# Fitting a minibinder to a Calothrix helix-turn-helix domain protein

A phenylalanine stands out from one of the target's helices, with two tyrosines of the starting binder resting against it. The target is a helix-turn-helix domain protein from Calothrix sp. PCC 6303, possibly just one domain of it, and the binder is a 70-residue miniprotein. Every structure and every shift in binding here comes from computation, not measurement.

Target: MHISYMKLGYNDCSPLGQFILKYLREEDLTLKDLATKSGLTRPGLRSMLEKRGSPTETSLIKLAKGMGVSPRLLLQLKHQNEIENPITPDAIDLFLKAVEELIKVFTEVTKNLPEGKRLDKDEILLLAVKSARLIDY

Starting binder: SEEERRALERVAELAYQVFYRYYKLEKRGILSPEIKRLIEEIRRFLYSGEFDAEKMERLYEEFMRAERRQ

Backbone model:
């Protein structure tokens, strides 16, 4: 049974779904508008709103291009839904702010470290994301 | 050294938690003068490059206590 987008409550959406709904509101776009921009079908995009949705990596890459965001962010939102502790759109914004500041701190601090102990850009990004416990490695 | 690596990772983990909570309070418009002073103290500690996990844990606990008092 297909559940209409209009009947699905915000809190019933996946973390990816909540992020999409916030984007649509902020950009004053319909779900159809975003599907068109992303090269996705409207039903395909609508299914991503649901906690039971399992979008493919290809679909997430297309969506990220249409939204102007990193595919890594959308993959992270998909994985968080699989952990059964949904992240709200506000939590995602707070996460991004916190990670960005952490990256800024270590980017500046590494300049003052001995050459053999300096962290490059990828190491700093990994440290920041790992600190947020979003990548188990 | 492995010990230095673990201290760095612990400092980063706690710093993330502080920044996340700080931005949450900022978004809600409830930043007390105590929280503002503590975030600046924590930033100064982080920018010093001294990755002392015990000191970061103490600053983290001070931040958490200040948040609870609001």
């Amino acid at each position: 049974m297909h559940i209409s987008y209009m009947k699905l409550g915000y809190n019933d959406c996946s973390p990816l779904g909540q992020f999409i709904l916030k984007y649509l509101r902020e950009e004053d776009l319909t779900l159809k508008d975003l599907a068109t921009k992303s090269g996705l079908t409207r039903p395909g995009l609508r299914s991503m709103l649901e906690k039971r949705g399992s979008p493919t990596e290809t679909s997430l890459i297309k969506l990220a291009k249409g939204m102007g965001v990193s595919p890594r962010l959308l993959l992270q939102l998909k994985h968080q839904n699989e952990i059964e502790n949904p992240i709200t759109p506000d939590a995602i914004d707070l996460f991004l702010k916190a990670v960005e500041e952490l990256i800024k701190v270590f980017t500046e601090v590494t300049k003052n470290l001995p050459e053999g102990k300096r962290l490059d850009k990828d190491e700093i990004l990994l440290l920041a994301v790992k600190s947020a416990r979003l990548i188990d490695y | 050294s492995e010990e230095e690596r673990r201290a760095l990772e612990r400092v980063a983990e706690l710093a993330y938690q502080v920044f996340y909570r700080y931005y949450k309070l900022e978004k809600r418009g409830i930043l007390s003068p105590e929280i503002k002073r503590l975030i600046e103290e924590i930033r100064r500690f982080l920018y010093s490059g001294e990755f002392d996990a015990e000191k970061m844990e103490r600053l983290y606990e001070e931040f958490m206590r200040a948040e609870r008092r609001q």

That phenylalanine is the target's F95. Binder helix 1 supplies most of the starting interface, with help from helix 2 and the loop after it. Each design mutates the running best, initially the starting binder.

## The hydrophobic face

Does L46→Y compromise recognition of the target? Prediction: yes, severely.

In binder helix 2, L46 only grazes the target's V105 and V109, yet with tyrosine there the binder cannot be placed reliably. Perhaps the larger ring has no room between the helices.

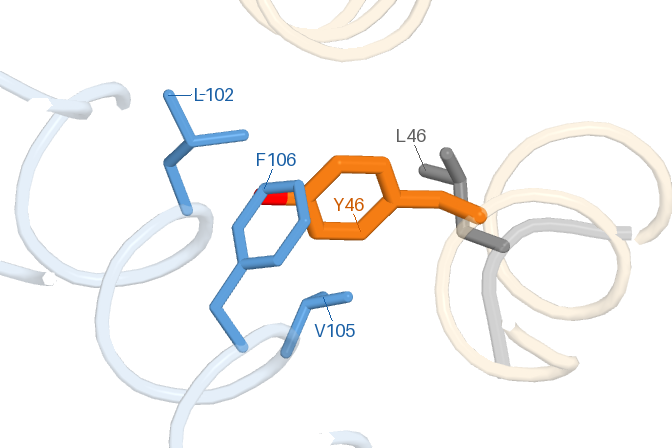
L46→Y on the earlier pose near target L102, V105 and F106, with the old side chain gray, the new one orange and target residues blue. Each close-up shows one of several predicted models, with close polar atoms joined by dashes; only those that persist from model to model count as bonds in the text.

Y16→Q with F19→R: keep or toss, binding-wise? Prediction: toss; binding worsens greatly.

On helix 1, Y16 lies against target F95, A98, V99, S131 and A132, while F19 covers target A98, E101, L102 and V105. No dependable pose emerges for the mutant. Flexible polar side chains probably cover this largely nonpolar surface poorly, though the two effects cannot be separated.

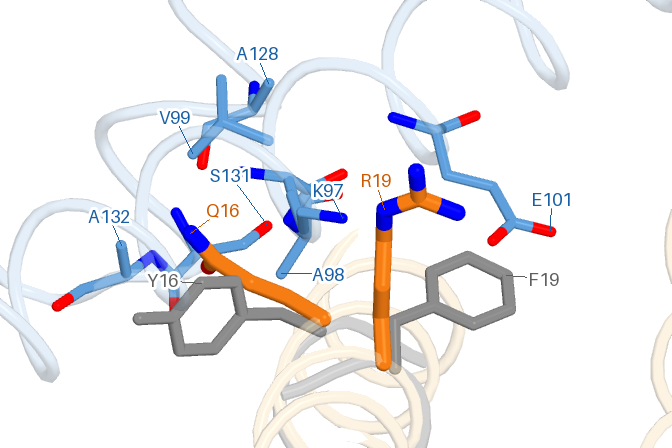
Y16→Q and F19→R on the earlier pose, near target A98, V99, E101 and S131.

So if I introduce A12→E, does binding go down? Prediction: yes, it drops steeply.

The binder's A12 tucks its methyl group against target F106 and L127. Glutamate leaves the pose uncertain, plausibly because it pushes both bulk and charge into a tight, oily spot.

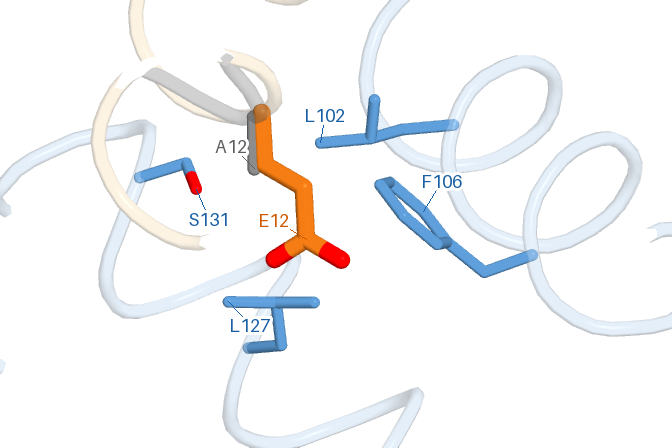
A12→E on the earlier pose, among target L102, F106, L127 and S131.

## Along helix 1

Does K24→M compromise recognition? Prediction: no, recognition is essentially unaffected.

Lysine and methionine both lean on target L94, so either long chain seems to serve. Elsewhere, binder Y16 gains packing and a hydrogen bond with target H79, while binder R10 approaches the like-charged target R72. The mutation is not carried forward.

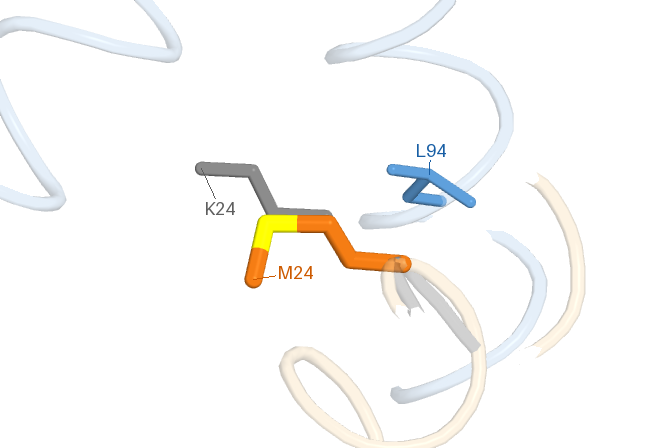
K24→M beside target L94, with the old binder overlaid on the new pose.

A15→V plus F19→V: keep or toss? Prediction: toss; binding is far weaker.

The binder's A15 just brushes target L102, whereas its F19 spreads across that same target helix. With both valines, no trustworthy pose is found. Valine lacks phenylalanine's reach and suits a helix less well than alanine, so either mutation could contribute.

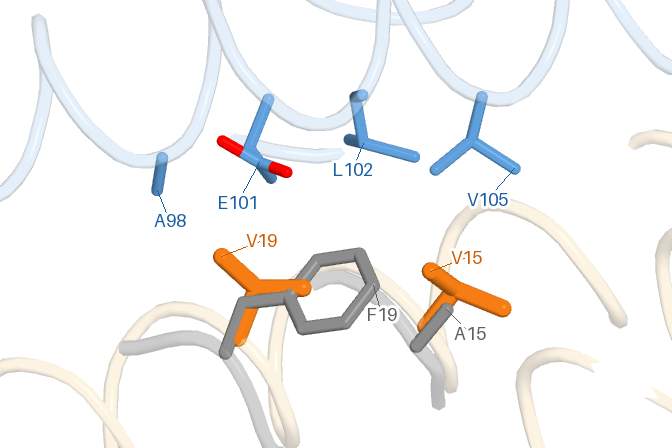
A15→V and F19→V facing target A98, E101, L102 and V105.

If I introduce E13→Y, does binding go down? Prediction: no, it holds about steady.

The binder gives up a salt bridge to target R133, but Y13 makes a hydrogen bond to target Q76 and a backbone hydrogen bond with target S131. The trade appears even, and the starting binder remains the running best.

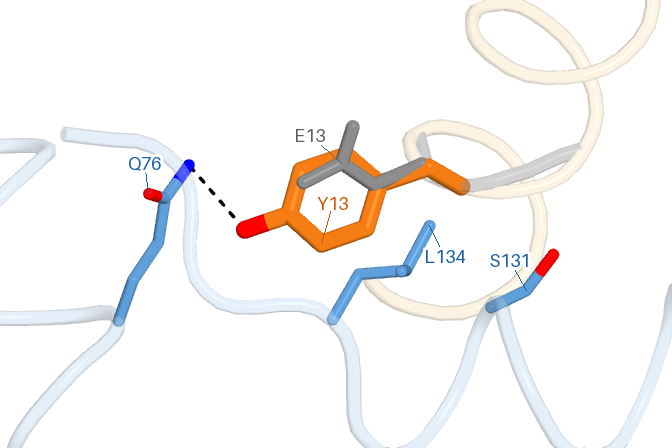
E13→Y near target Q76, S131 and L134, with the old binder overlaid on the new pose.

## The flanks of the interface

Does K24→W together with Y47→L compromise recognition? Prediction: no, recognition improves.

Where lysine touches only target L94, W24 also reaches target L75 and H79 and hydrogen bonds to the histidine. Tryptophan suits such a patch, offering a broad ring and an NH donor. On helix 2, L47 meets target E108 and V109, where tyrosine meets V105 and E108. Binder Q17 and Y20 now touch target I83, and Y20 hydrogen bonds to target E82, although binder K27 stops packing against target D90.

The wider contact around W24 is a tempting explanation, but neither mutation is tested alone. Both enter the running best.

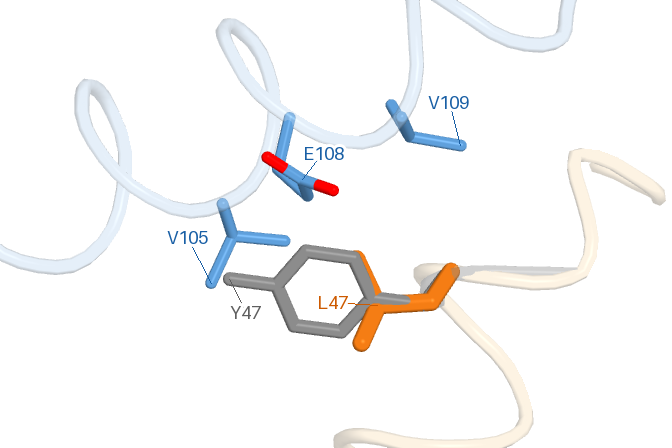
Y47→L near target V105, E108 and V109, with the old binder overlaid on the new pose.

E13→Y with R68→D: keep or toss? Prediction: toss; binding worsens.

Y13 exchanges the salt bridge to target R133 for contacts with target S131 and L134. On helix 3, R68 rests on target L73 and Q76 and hydrogen bonds to the latter, while the short aspartate hardly reaches target R72. Binder Y20, R21 and W24 also lose hydrogen bonds. Since E13→Y alone is neutral in the starting binder, suspicion falls on R68→D, though the background differs.

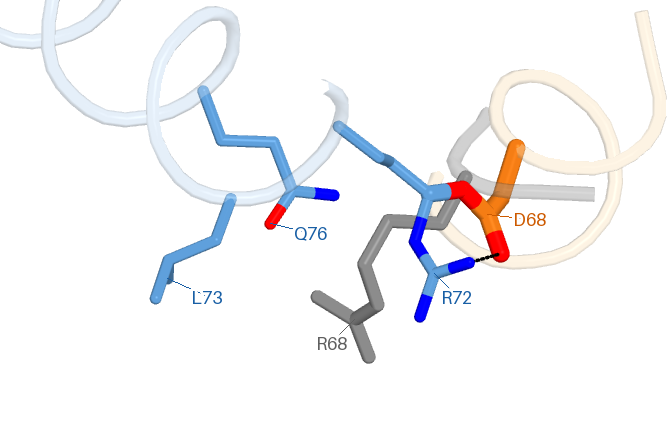
R68→D beside target R72, L73 and Q76.

## The middle of helix 1

So if I introduce Y16→V, does binding go down? Prediction: yes, it drops.

Valine retains target F95 and S131 and picks up L102, but lets go of A98, V99 and A132. Among other shifts, the salt bridge from binder E4 to target K117 disappears. A small hydrophobic side chain apparently fills only part of the space that the ring occupies.

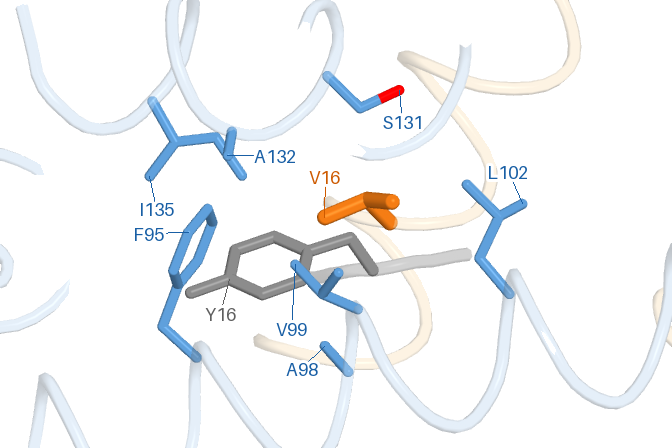
Y16→V among target F95, A98, V99, L102, S131 and A132.

Does Y20→V compromise recognition? Prediction: yes, and by a wide margin.

Y20 lies against target E82, I83, L94 and F95 and hydrogen bonds to E82. Valine touches I83, L94 and A98, but loses E82 and F95, and binder E9, Q17 and R21 lose contacts too. Tyrosine's length and polar tip probably help it span two target helices.

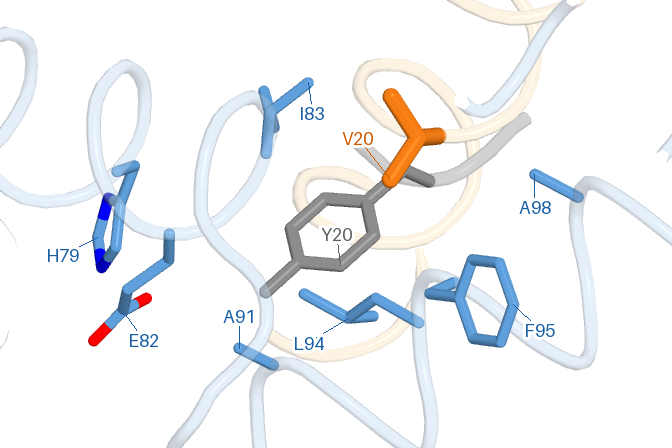
Y20→V among target E82, I83, L94, F95 and A98.

Q17→R: keep or toss, binding-wise? Prediction: toss; binding weakens.

Both side chains touch target I83. Arginine adds a salt bridge to target E84, but also sits near the positive target R133, and binder R21 loses its hydrogen bond to target Q80. Those costs seem to outweigh the new charge pair.

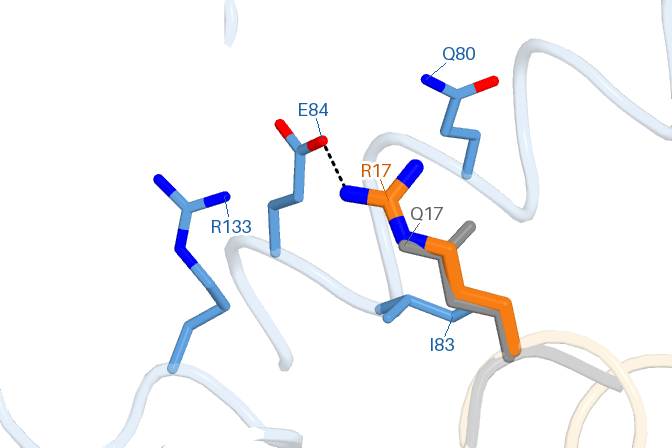
Q17→R near target Q80, I83, E84 and R133.

If I introduce E4→Q and A12→R, does binding go down? Prediction: yes, it falls sharply.

Glutamine removes the charge that pairs with target K117, and arginine puts a long, charged chain where alanine fits against target F106 and L127. The mutant has no convincing pose. Designs with either charge at position 12 fare badly, suggesting a need for something small and nonpolar, although E4→Q may share the blame here.

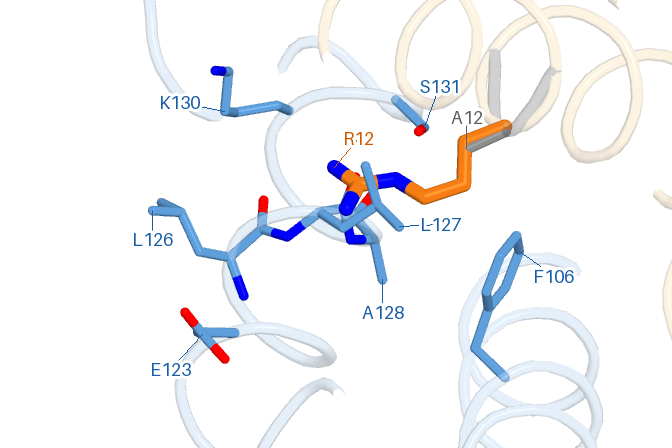
A12→R on the earlier pose, near target F106, L127, K130 and S131.

Do Y16→D and R21→Q compromise recognition? Prediction: yes, recognition is badly compromised.

In the running best, Y16 occupies the hollow by target F95 and V99, while R21 touches target I83 and hydrogen bonds to target Q80 and the backbone of Q76. The mutant's placement is unresolved. Burying aspartate is likely costly, and glutamine may fall short of arginine's partners.

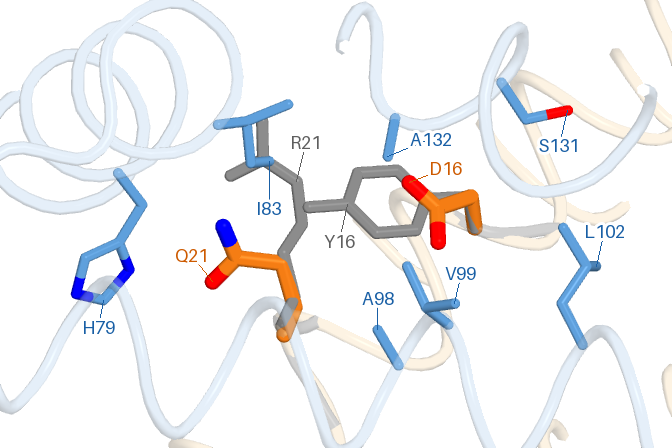
Y16→D and R21→Q on the earlier pose, near target H79, I83, V99 and S131.

## The aromatic cluster and its polar rim

Y20→F with W24→K: keep or toss? Prediction: toss; binding worsens.

F20 holds on to target L94 and F95 but loses E82 and I83, and K24 retains only target L94. Binder K27 returns to target D90, while binder Q17 and R21 lose contacts. The binder seems to ease away from the target helix bearing H79 and E82, though the missing hydroxyl and the missing tryptophan cannot be judged separately.

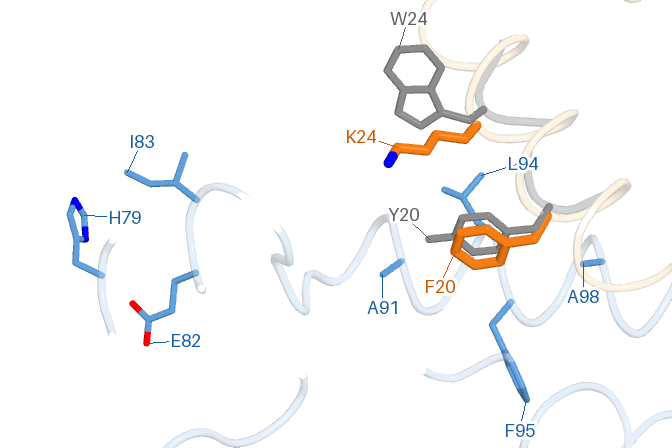
Y20→F and W24→K near target H79, E82, I83, L94 and F95.

So if I introduce Y23→N, does binding go down? Prediction: no, it goes up.

On helix 1, Y23 contacts target K97, A98 and E101, with a hydrogen bond to E101. Asparagine touches only K97, and binder E13 gains a backbone hydrogen bond with target S131. The contacts do not readily explain the gain; perhaps a small polar residue at this charged rim lets the helix settle. N23 joins the running best.

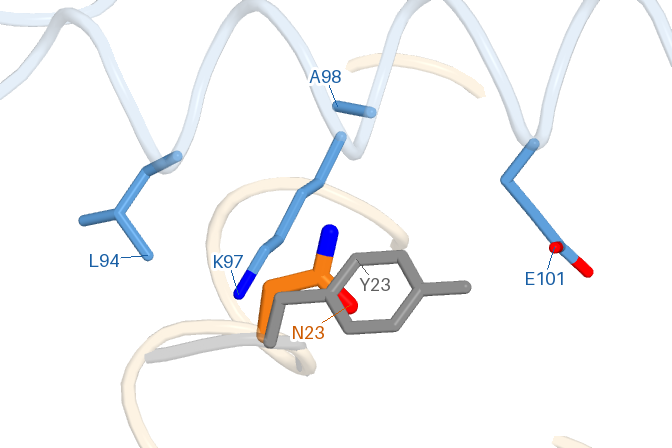
Y23→N beside target L94, K97, A98 and E101.

Does Y16→V with R43→L compromise recognition? Prediction: yes, heavily.

The binder loses both the ring beside target F95 and the helix 2 arginine that forms a salt bridge with target E101, and no reliable pose remains. Y16→V alone is a milder setback, so losing the bridge may add to the damage, although N23 is now present too.

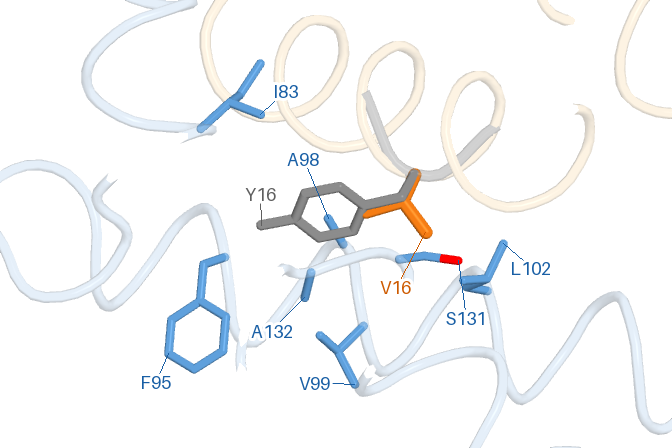
Y16→V on the earlier pose, among target F95, A98, V99, L102 and S131.

## The whole interface

The overall best carries Y23→N, K24→W and Y47→L. It has a confidently modelled interface and is predicted to bind better than the starting binder.

Final binder: SEEERRALERVAELAYQVFYRYNWLEKRGILSPEIKRLIEEIRRFLLSGEFDAEKMERLYEEFMRAERRQ

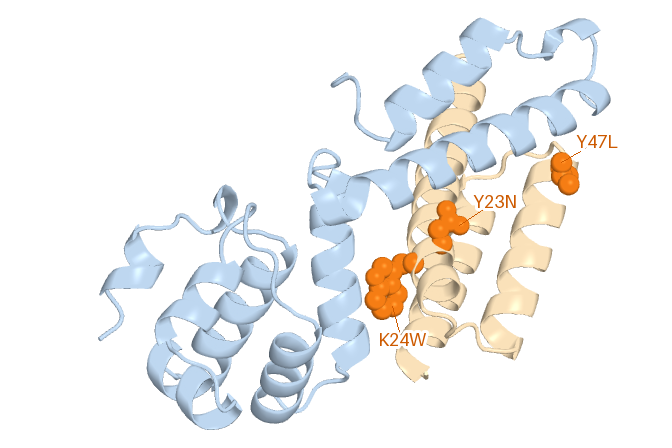
The final complex, with the target pale blue, the binder pale orange and the side chains from Y23→N, K24→W and Y47→L as orange spheres.

What does this target want from a binder? The predictions favor a helix 1 with a small alanine at 12 against target F106 and L127, followed by aromatic rings at 16, 19 and 20 over the surface around target F95, A98 and L102. The evidence is most direct for A12, Y16 and Y20, each mutated alone; F19 changes only in pairs.

On the flanks, they favor tryptophan at 24, reaching target H79, in combination with leucine at 47, and asparagine over tyrosine at 23. The modelled rim pairs binder E4, E9 and E13 with target K117, K130 and R133, and binder R21, R43 and R68 with target Q80, E101 and Q76, though E13 appears replaceable.

The predictions argue against charge or bulk at binder position 12, smaller or charged replacements for the central rings, tyrosine at 46, and arginine at 17, where a new salt bridge comes with a like-charged neighbor.